The target was a DUF2513 domain-containing protein from Enterobacterales. Its binding site combined a partly acidic helical face with strands and loops bearing aromatic and charged side chains.

Target sequence: MKVDSEIIQTILVTLRDCFPHALLSEGYSNLLSKHDEDILDGHLIYLSQKGLITLPAKYNYFDDYGDQIPKPVRGQGRWAFEVKDTFITCHGIDYLADQGV

Starting nanobody: QVQLQESGGGLVQAGGSLRLSCAASGRTSSIFNNGWYRQAPGKEREFVATILYDGRINYADSVKGRFTISRDNAKNTVYLQMNSLKPEDTAVYYCAAGKFFSDDGGSDEEDYHYWGQGTQVTVSS

The two are predicted to dock like this:
Amino acid sequence: MKVDSEIIQTILVTLRDCFPHALLSEGYSNLLSKHDEDILDGHLIYLSQKGLITLPAKYNYFDDYGDQIPKPVRGQGRWAFEVKDTFITCHGIDYLADQGV
Amino acid sequence: QVQLQESGGGLVQAGGSLRLSCAASGRTSSIFNNGWYRQAPGKEREFVATILYDGRINYADSVKGRFTISRDNAKNTVYLQMNSLKPEDTAVYYCAAGKFFSDDGGSDEEDYHYWGQGTQVTVSS
Repeated sequence: MKVDSEIIQTILVTLRDCFPHALLSEGYSNLLSKHDEDILDGHLIYLSQKGLITLPAKYNYFDDYGDQIPKPVRGQGRWAFEVKDTFITCHGIDYLADQGV
Repeated sequence: QVQLQESGGGLVQAGGSLRLSCAASGRTSSIFNNGWYRQAPGKEREFVATILYDGRINYADSVKGRFTISRDNAKNTVYLQMNSLKPEDTAVYYCAAGKFFSDDGGSDEEDYHYWGQGTQVTVSS
């Protein structure tokens, strides 16, 4: 996945406009309407790891039937989020200010 | 992304039974949690039942012991078996799905981001 600066800006602006409140399921759904889900999720994880947003997340493995399995299997891991606890950080706000946004 | 379609609703006498189905299509690998909600006219949508990604099952107190949720992951289908139906169970029933983990046992609508169009259940006295 390549990091796309336009997607980063869209995510950060969305969360800044919610601040001090969380993204919530509606906010996630609005982002999802504009982007491929794997691309959106990858950017959310990237921004969380960079400290620009807070995103509670778990990475779990599932079999071909969708049941969770304890053993890692390549290509069968998925991220689960907690969007009601997803917020922009001060670093994310400062990033947007530095970009003139 | 994911489409959800409910079926199995209808008119039933009090004390009767119905089985609702929720078929998922599209990118179903995005679904970890499944839930049923219902909305009576003029009321807020309310939680009915959920089956979570880790197998935990929760029910609203008003349906506990009468309703059973189950999931057939091979068919991407979730079921709600409704027994001992009462007129107060009359509502539009919505299937919900999402990939959000939940610390409230699935009773918060914020745990779901895919919703079906609903199926009418009418329980006559």

Numbering runs sequentially along each chain, without an antibody scheme. Initially, the binder's CDR1 lay against target Glu37, Asp38 and Arg78, and CDR2 against Phe62. CDR3 stretched from target Tyr28 across the Phe81 strand to Lys84.

All structures were predicted, and outcomes reflect how a model scored each interface, with nothing measured. Each mutant was made from, and compared with, the best design so far, called the parent.

## Mutant 1: E110W

E110W underperformed in silico. In CDR3, Glu110 had hydrogen-bonded to the backbone and side chain of target Ser25 and rested against Leu24 and Lys84. The mutant could not be placed reliably, but a bulky indole probably could not replace those carboxylate bonds.

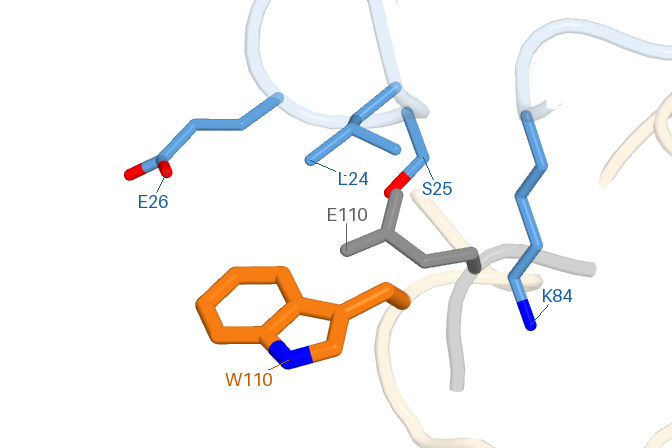
E110W beside target Leu24, Ser25 and Lys84, with the old side chain gray, the new one orange and target residues blue. The close-ups each come from a single predicted structure, whose polar contacts are dashed; the description keeps to bonds found in a majority of the models.

## Mutant 2: L52T and Y53N

With L52T and Y53N in CDR2, the modelled interface improved, and this became the parent. Position 52 had no consistent target contact before or after. Asn53 kept Tyr53's packing against target Phe62 but dropped Gln68.

Elsewhere, the backbones of binder Phe101, Tyr112 and His113 gained hydrogen bonds to target Glu82, Ser25 and Ser29, respectively, while some packing disappeared. The binder may have settled differently, though neither mutation could be credited alone.

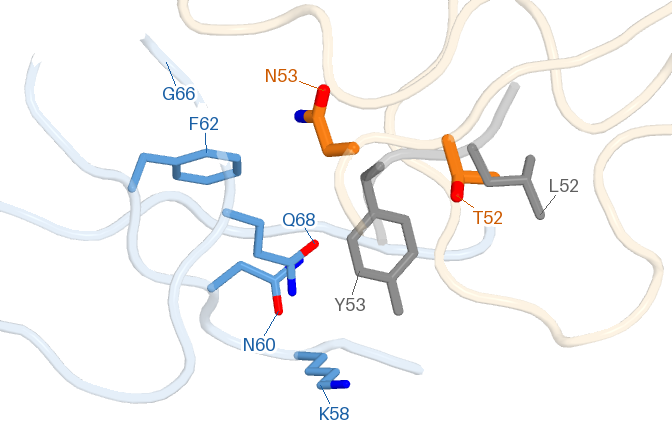
L52T and Y53N with target Asn60, Phe62 and Gln68.

## Mutant 3: F101S

F101S was expected to be a far weaker binder. Phe101 in CDR3 had nestled among target Pro56, Ala57, Lys58, Ala80, Phe81 and Glu82. No dependable complex emerged with serine, which was presumably too small and polar to cover that patch.

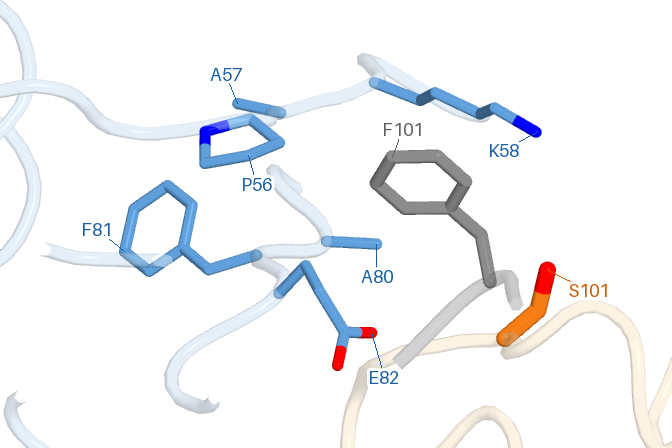
F101S among target Pro56, Ala57, Lys58 and Phe81.

## Mutant 4: D104Q and Y112N

The CDR3 pair D104Q and Y112N was far inferior by the score. Asp104 had formed a salt bridge with target Lys84, and the Tyr112 backbone had bonded to target Ser25. The mutant's placement was uncertain. Lost charge or an altered loop shape could have been responsible.

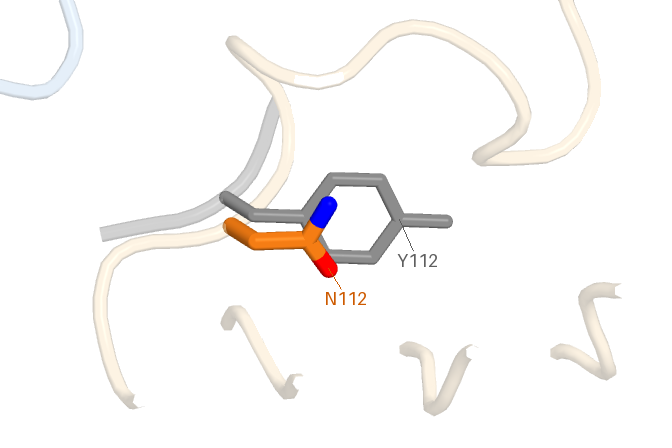
Y112N, with no target residue near enough to be drawn.

## Mutant 5: F32I and S102Y

Together, F32I and S102Y underperformed in silico. Phe32 in CDR1 had leaned on target Phe62 and Arg78, while the Ser102 backbone in CDR3 bonded to target Glu82. Branched isoleucine may have fitted less well than a flat ring, or tyrosine may have crowded CDR3, but no trustworthy structure was available to decide.

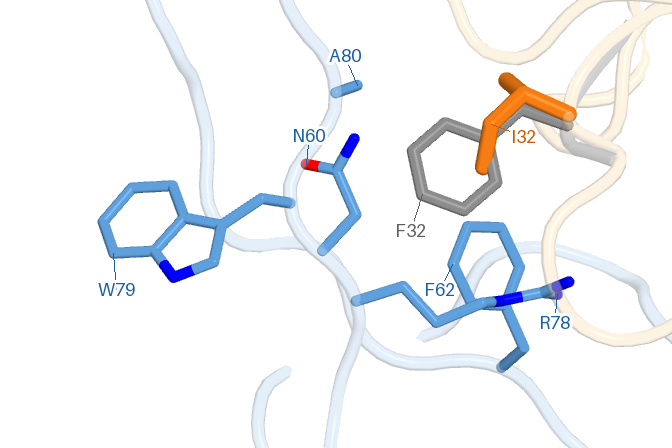
F32I near target Phe62, Arg78 and Trp79.

## Mutant 6: F100M

The modelled interface deteriorated with F100M. In the parent, this CDR3 phenylalanine only grazed target Ala80, Phe81 and Glu82, and the mutant's position was unresolved. Such light contacts did not explain the result.

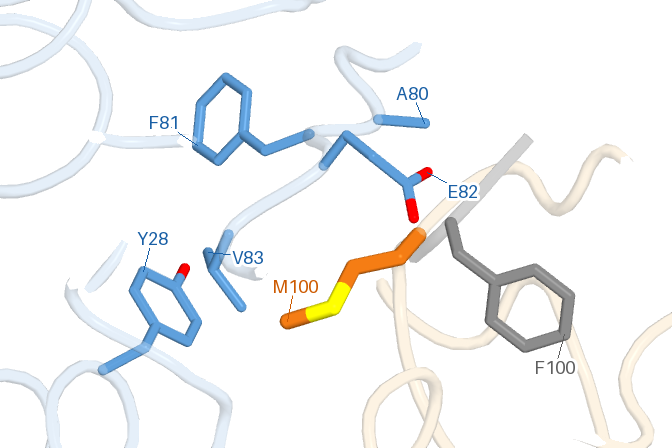
F100M with target Tyr28, Ala80, Phe81 and Glu82.

## Mutant 7: S30N

S30N was inferior by the score. The Ser30 hydroxyl in CDR1 had hydrogen-bonded to target Glu37. Asparagine can also donate hydrogen bonds, but its longer reach may have suited the spacing poorly. The prediction was too uncertain to show its contacts.

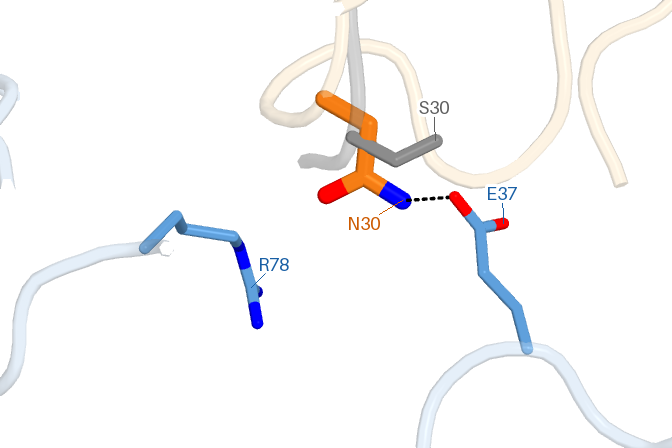
S30N beside target Glu37 and Arg78.

## Mutant 8: E110V and D111E

Combining E110V and D111E in CDR3 was expected to weaken binding. Val110 still touched target Lys84 and bonded to Ser25 through its backbone, but had no side-chain acceptor. Glu111 kept the salt bridge to target Lys84, added packing there, and remained near the like charge of Glu82. Either the lost carboxylate at 110 or the longer one at 111 could have been costly.

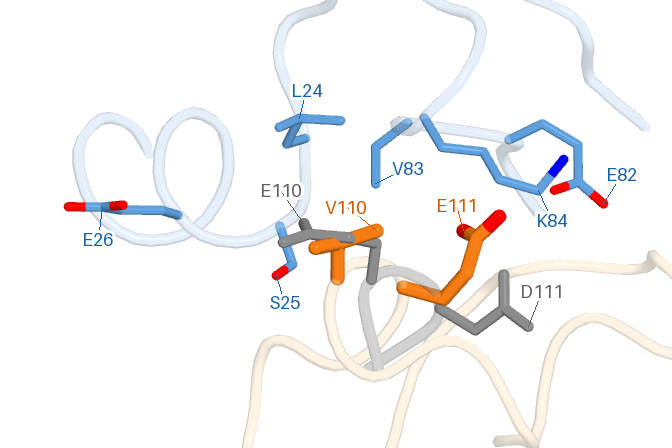
E110V and D111E with target Ser25, Glu82 and Lys84.

## Mutant 9: F32Y

F32Y underperformed the parent in silico. The CDR1 tyrosine retained target Phe62 and Arg78, added packing against Trp79 and Ala80, and hydrogen-bonded to the Arg78 and Trp79 backbones. Binder Ile31 and Phe100 gained contacts too. However, the CDR3 backbone bonds acquired in mutant 2 vanished, suggesting that accommodating the hydroxyl shifted the binder at a net cost.

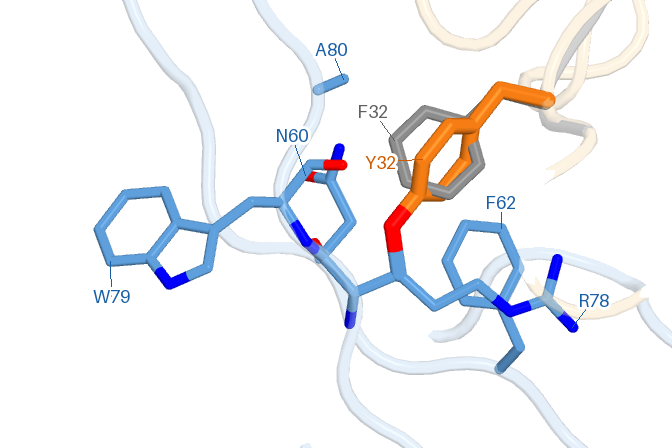
F32Y against target Phe62, Arg78, Trp79 and Ala80.

## Mutant 10: F32L and D54L

With F32L and D54L, the modelled interface deteriorated. Phe32 had contacted target Phe62 and Arg78, and the Asp54 backbone in CDR2 had bonded to target Gln68. No reliable arrangement was found. A preference for phenylalanine at 32 would fit every replacement tried, although D54L may also have contributed.

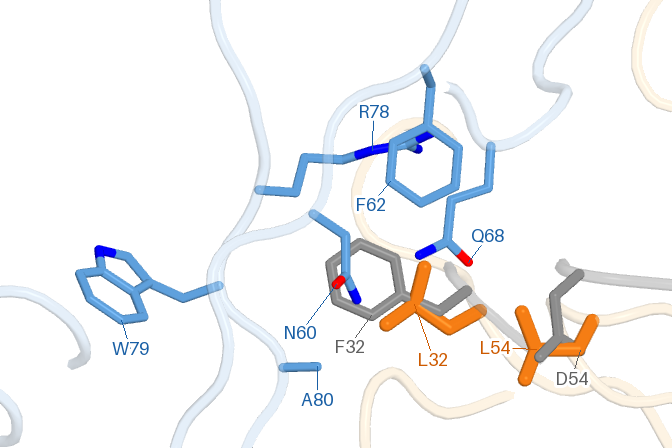
F32L and D54L near target Phe62, Gln68 and Arg78.

## Mutant 11: D108L and H113F

D108L with H113F, both in CDR3, was inferior by the score. Phe113 kept histidine's contacts with target Tyr28 and Ser29 and extended to Ser25 and Val83, while binder Ser102 gained a bond to target Glu82. But Leu108 gave up the salt bridge to target Lys84, and binder Glu110 lost contacts with Lys84 and the Ser25 backbone. Those losses plausibly outweighed the added packing.

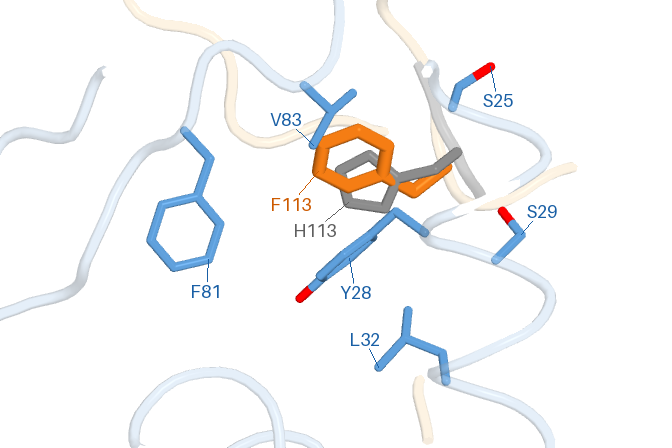
H113F with target Ser25, Tyr28, Ser29 and Val83.

## Mutant 12: R27N and K99N

R27N plus K99N underperformed severely in silico. Arg27 in CDR1 had formed salt bridges with target Glu37 and Asp38. Lys99 in CDR3 had paired with target Glu37 and Asp41 and hydrogen-bonded to Tyr28. The mutant found no convincing placement, probably because neutral amides left this acidic patch without countercharges.

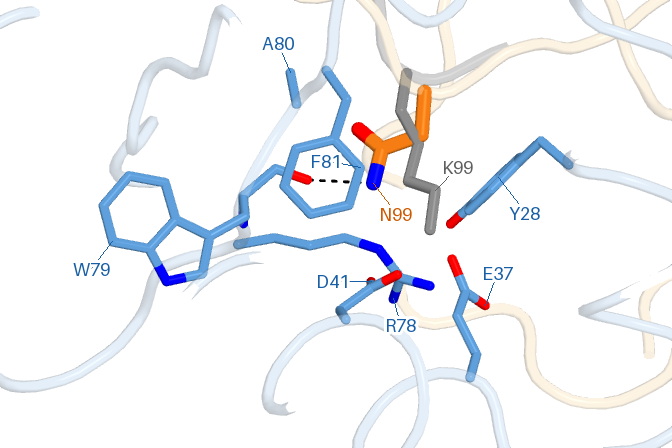
K99N among target Tyr28, Glu37, Asp41 and Phe81.

## Mutant 13: S29G and D108N

The mutant carrying S29G and D108N was expected to be a much weaker binder. The backbone of binder Ser29 in CDR1 had bonded to target Arg78, and Asp108 had paired with target Lys84. The new contacts were indeterminate. Glycine may have loosened CDR1, while asparagine lacked the charge for a salt bridge.

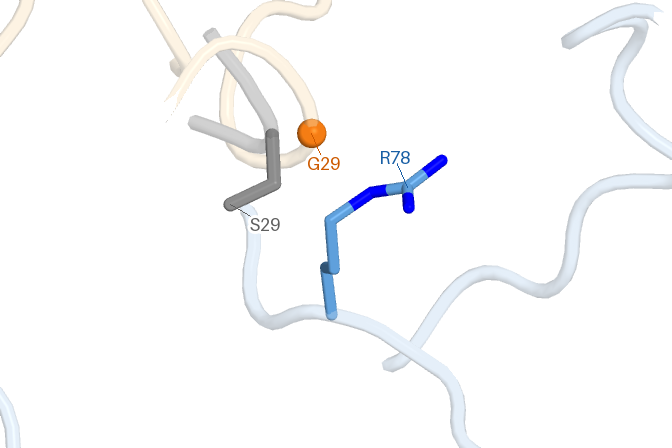
S29G beside target Arg78.

## Mutant 14: R27K and K99R

R27K and K99R made the modelled interface deteriorate sharply. Both preserved the positive charges that had faced target Glu37, Asp38 and Asp41, yet the complex could not be modelled with confidence. Shape apparently mattered too. Arginine's broad tip may not have fitted between target Tyr28 and Phe81, though the mutations were not separated.

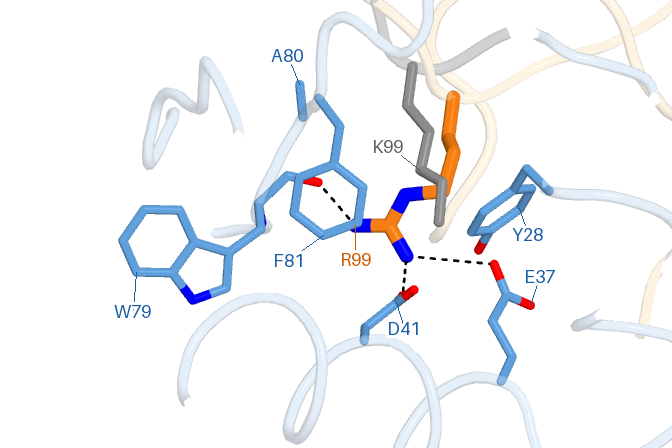
K99R with target Tyr28, Glu37, Asp41 and Phe81.

## Mutant 15: H113Y

H113Y outperformed the parent by a wide margin in silico and was carried forward. Tyr113 in CDR3 kept the packing against target Tyr28 and the backbone bond to Ser29, and also reached Ser25 and Leu32. Binder Thr28 and Ser29 gained hydrogen bonds to target Glu37 and Asp38, respectively. Binder Lys99 met target Ala80, while Tyr114 lost its bond to Glu37.

The larger ring probably covered the helix better. Phenylalanine had also added packing here, but only alongside D108L, so the hydroxyl's own contribution remained unclear.

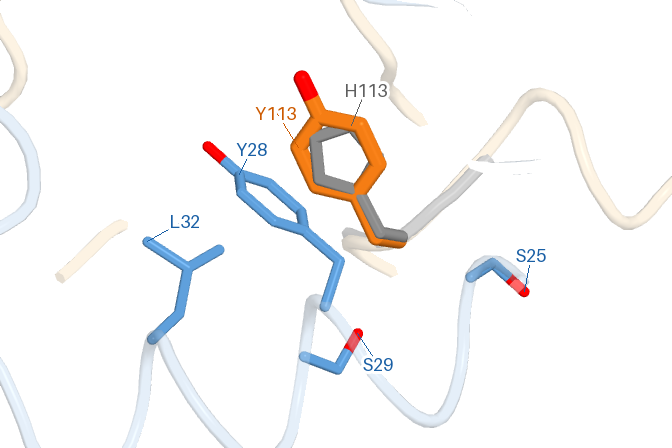
H113Y against target Ser25, Tyr28, Ser29 and Leu32.

## Mutant 16: D111E

D111E alone was far inferior to the new parent by the score. Locally it looked harmless: this CDR3 glutamate kept the salt bridge to target Lys84, added packing there and no longer sat near Glu82. However, binder Thr28, Ser29 and Ser30 lost their hydrogen bonds to target Glu37 and Asp38. The extra methylene may have displaced the binder enough to disturb CDR1.

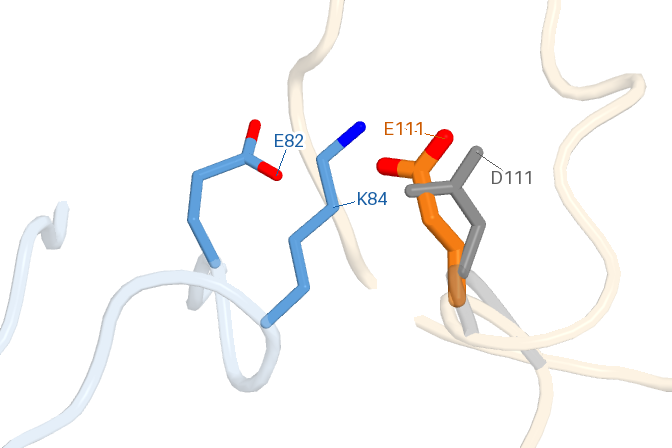
D111E beside target Glu82 and Lys84.

## The final design and what the target favored

The best design was mutant 15, carrying L52T, Y53N and H113Y. Its interface was predicted confidently, and it was expected to be a far stronger binder than the starting nanobody.

Final sequence: QVQLQESGGGLVQAGGSLRLSCAASGRTSSIFNNGWYRQAPGKEREFVATITNDGRINYADSVKGRFTISRDNAKNTVYLQMNSLKPEDTAVYYCAAGKFFSDDGGSDEEDYYYWGQGTQVTVSS

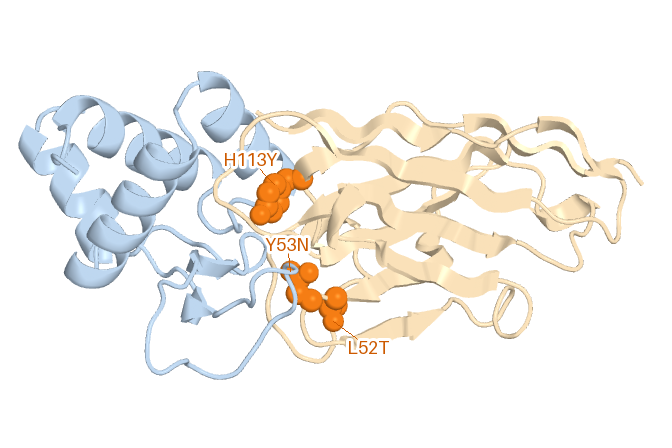
The whole final complex, with the target pale blue, the binder pale orange and side chains that differ from the start as orange spheres.

The predictions favored aromatic rings at distinct patches: binder Phe101 against the target strands around Ala57 and Phe81, and Tyr113 along the helix bearing Tyr28 and Leu32. Phenylalanine was also preferred at binder positions 32 and 100, for less evident reasons. In CDR2, the smaller, polar Thr52 and Asn53 were favored as a pair.

The target's acidic patch of Glu37, Asp38 and Asp41 was best matched by binder Lys99 and small hydroxyl side chains at 28 to 30. Binder Arg27 was changed only with Lys99 and was not among the final contacts, so its importance stayed uncertain. Around target Lys84 and Ser25, the predictions favored an acidic CDR3 with Asp108, Glu110 and specifically the shorter aspartate at 111.

The modelling argued against shrinking Phe101, neutralizing salt-bridge partners, or assuming that similar side chains are interchangeable. Extra local contacts tended not to pay when hydrogen bonds elsewhere along the interface were sacrificed without replacement.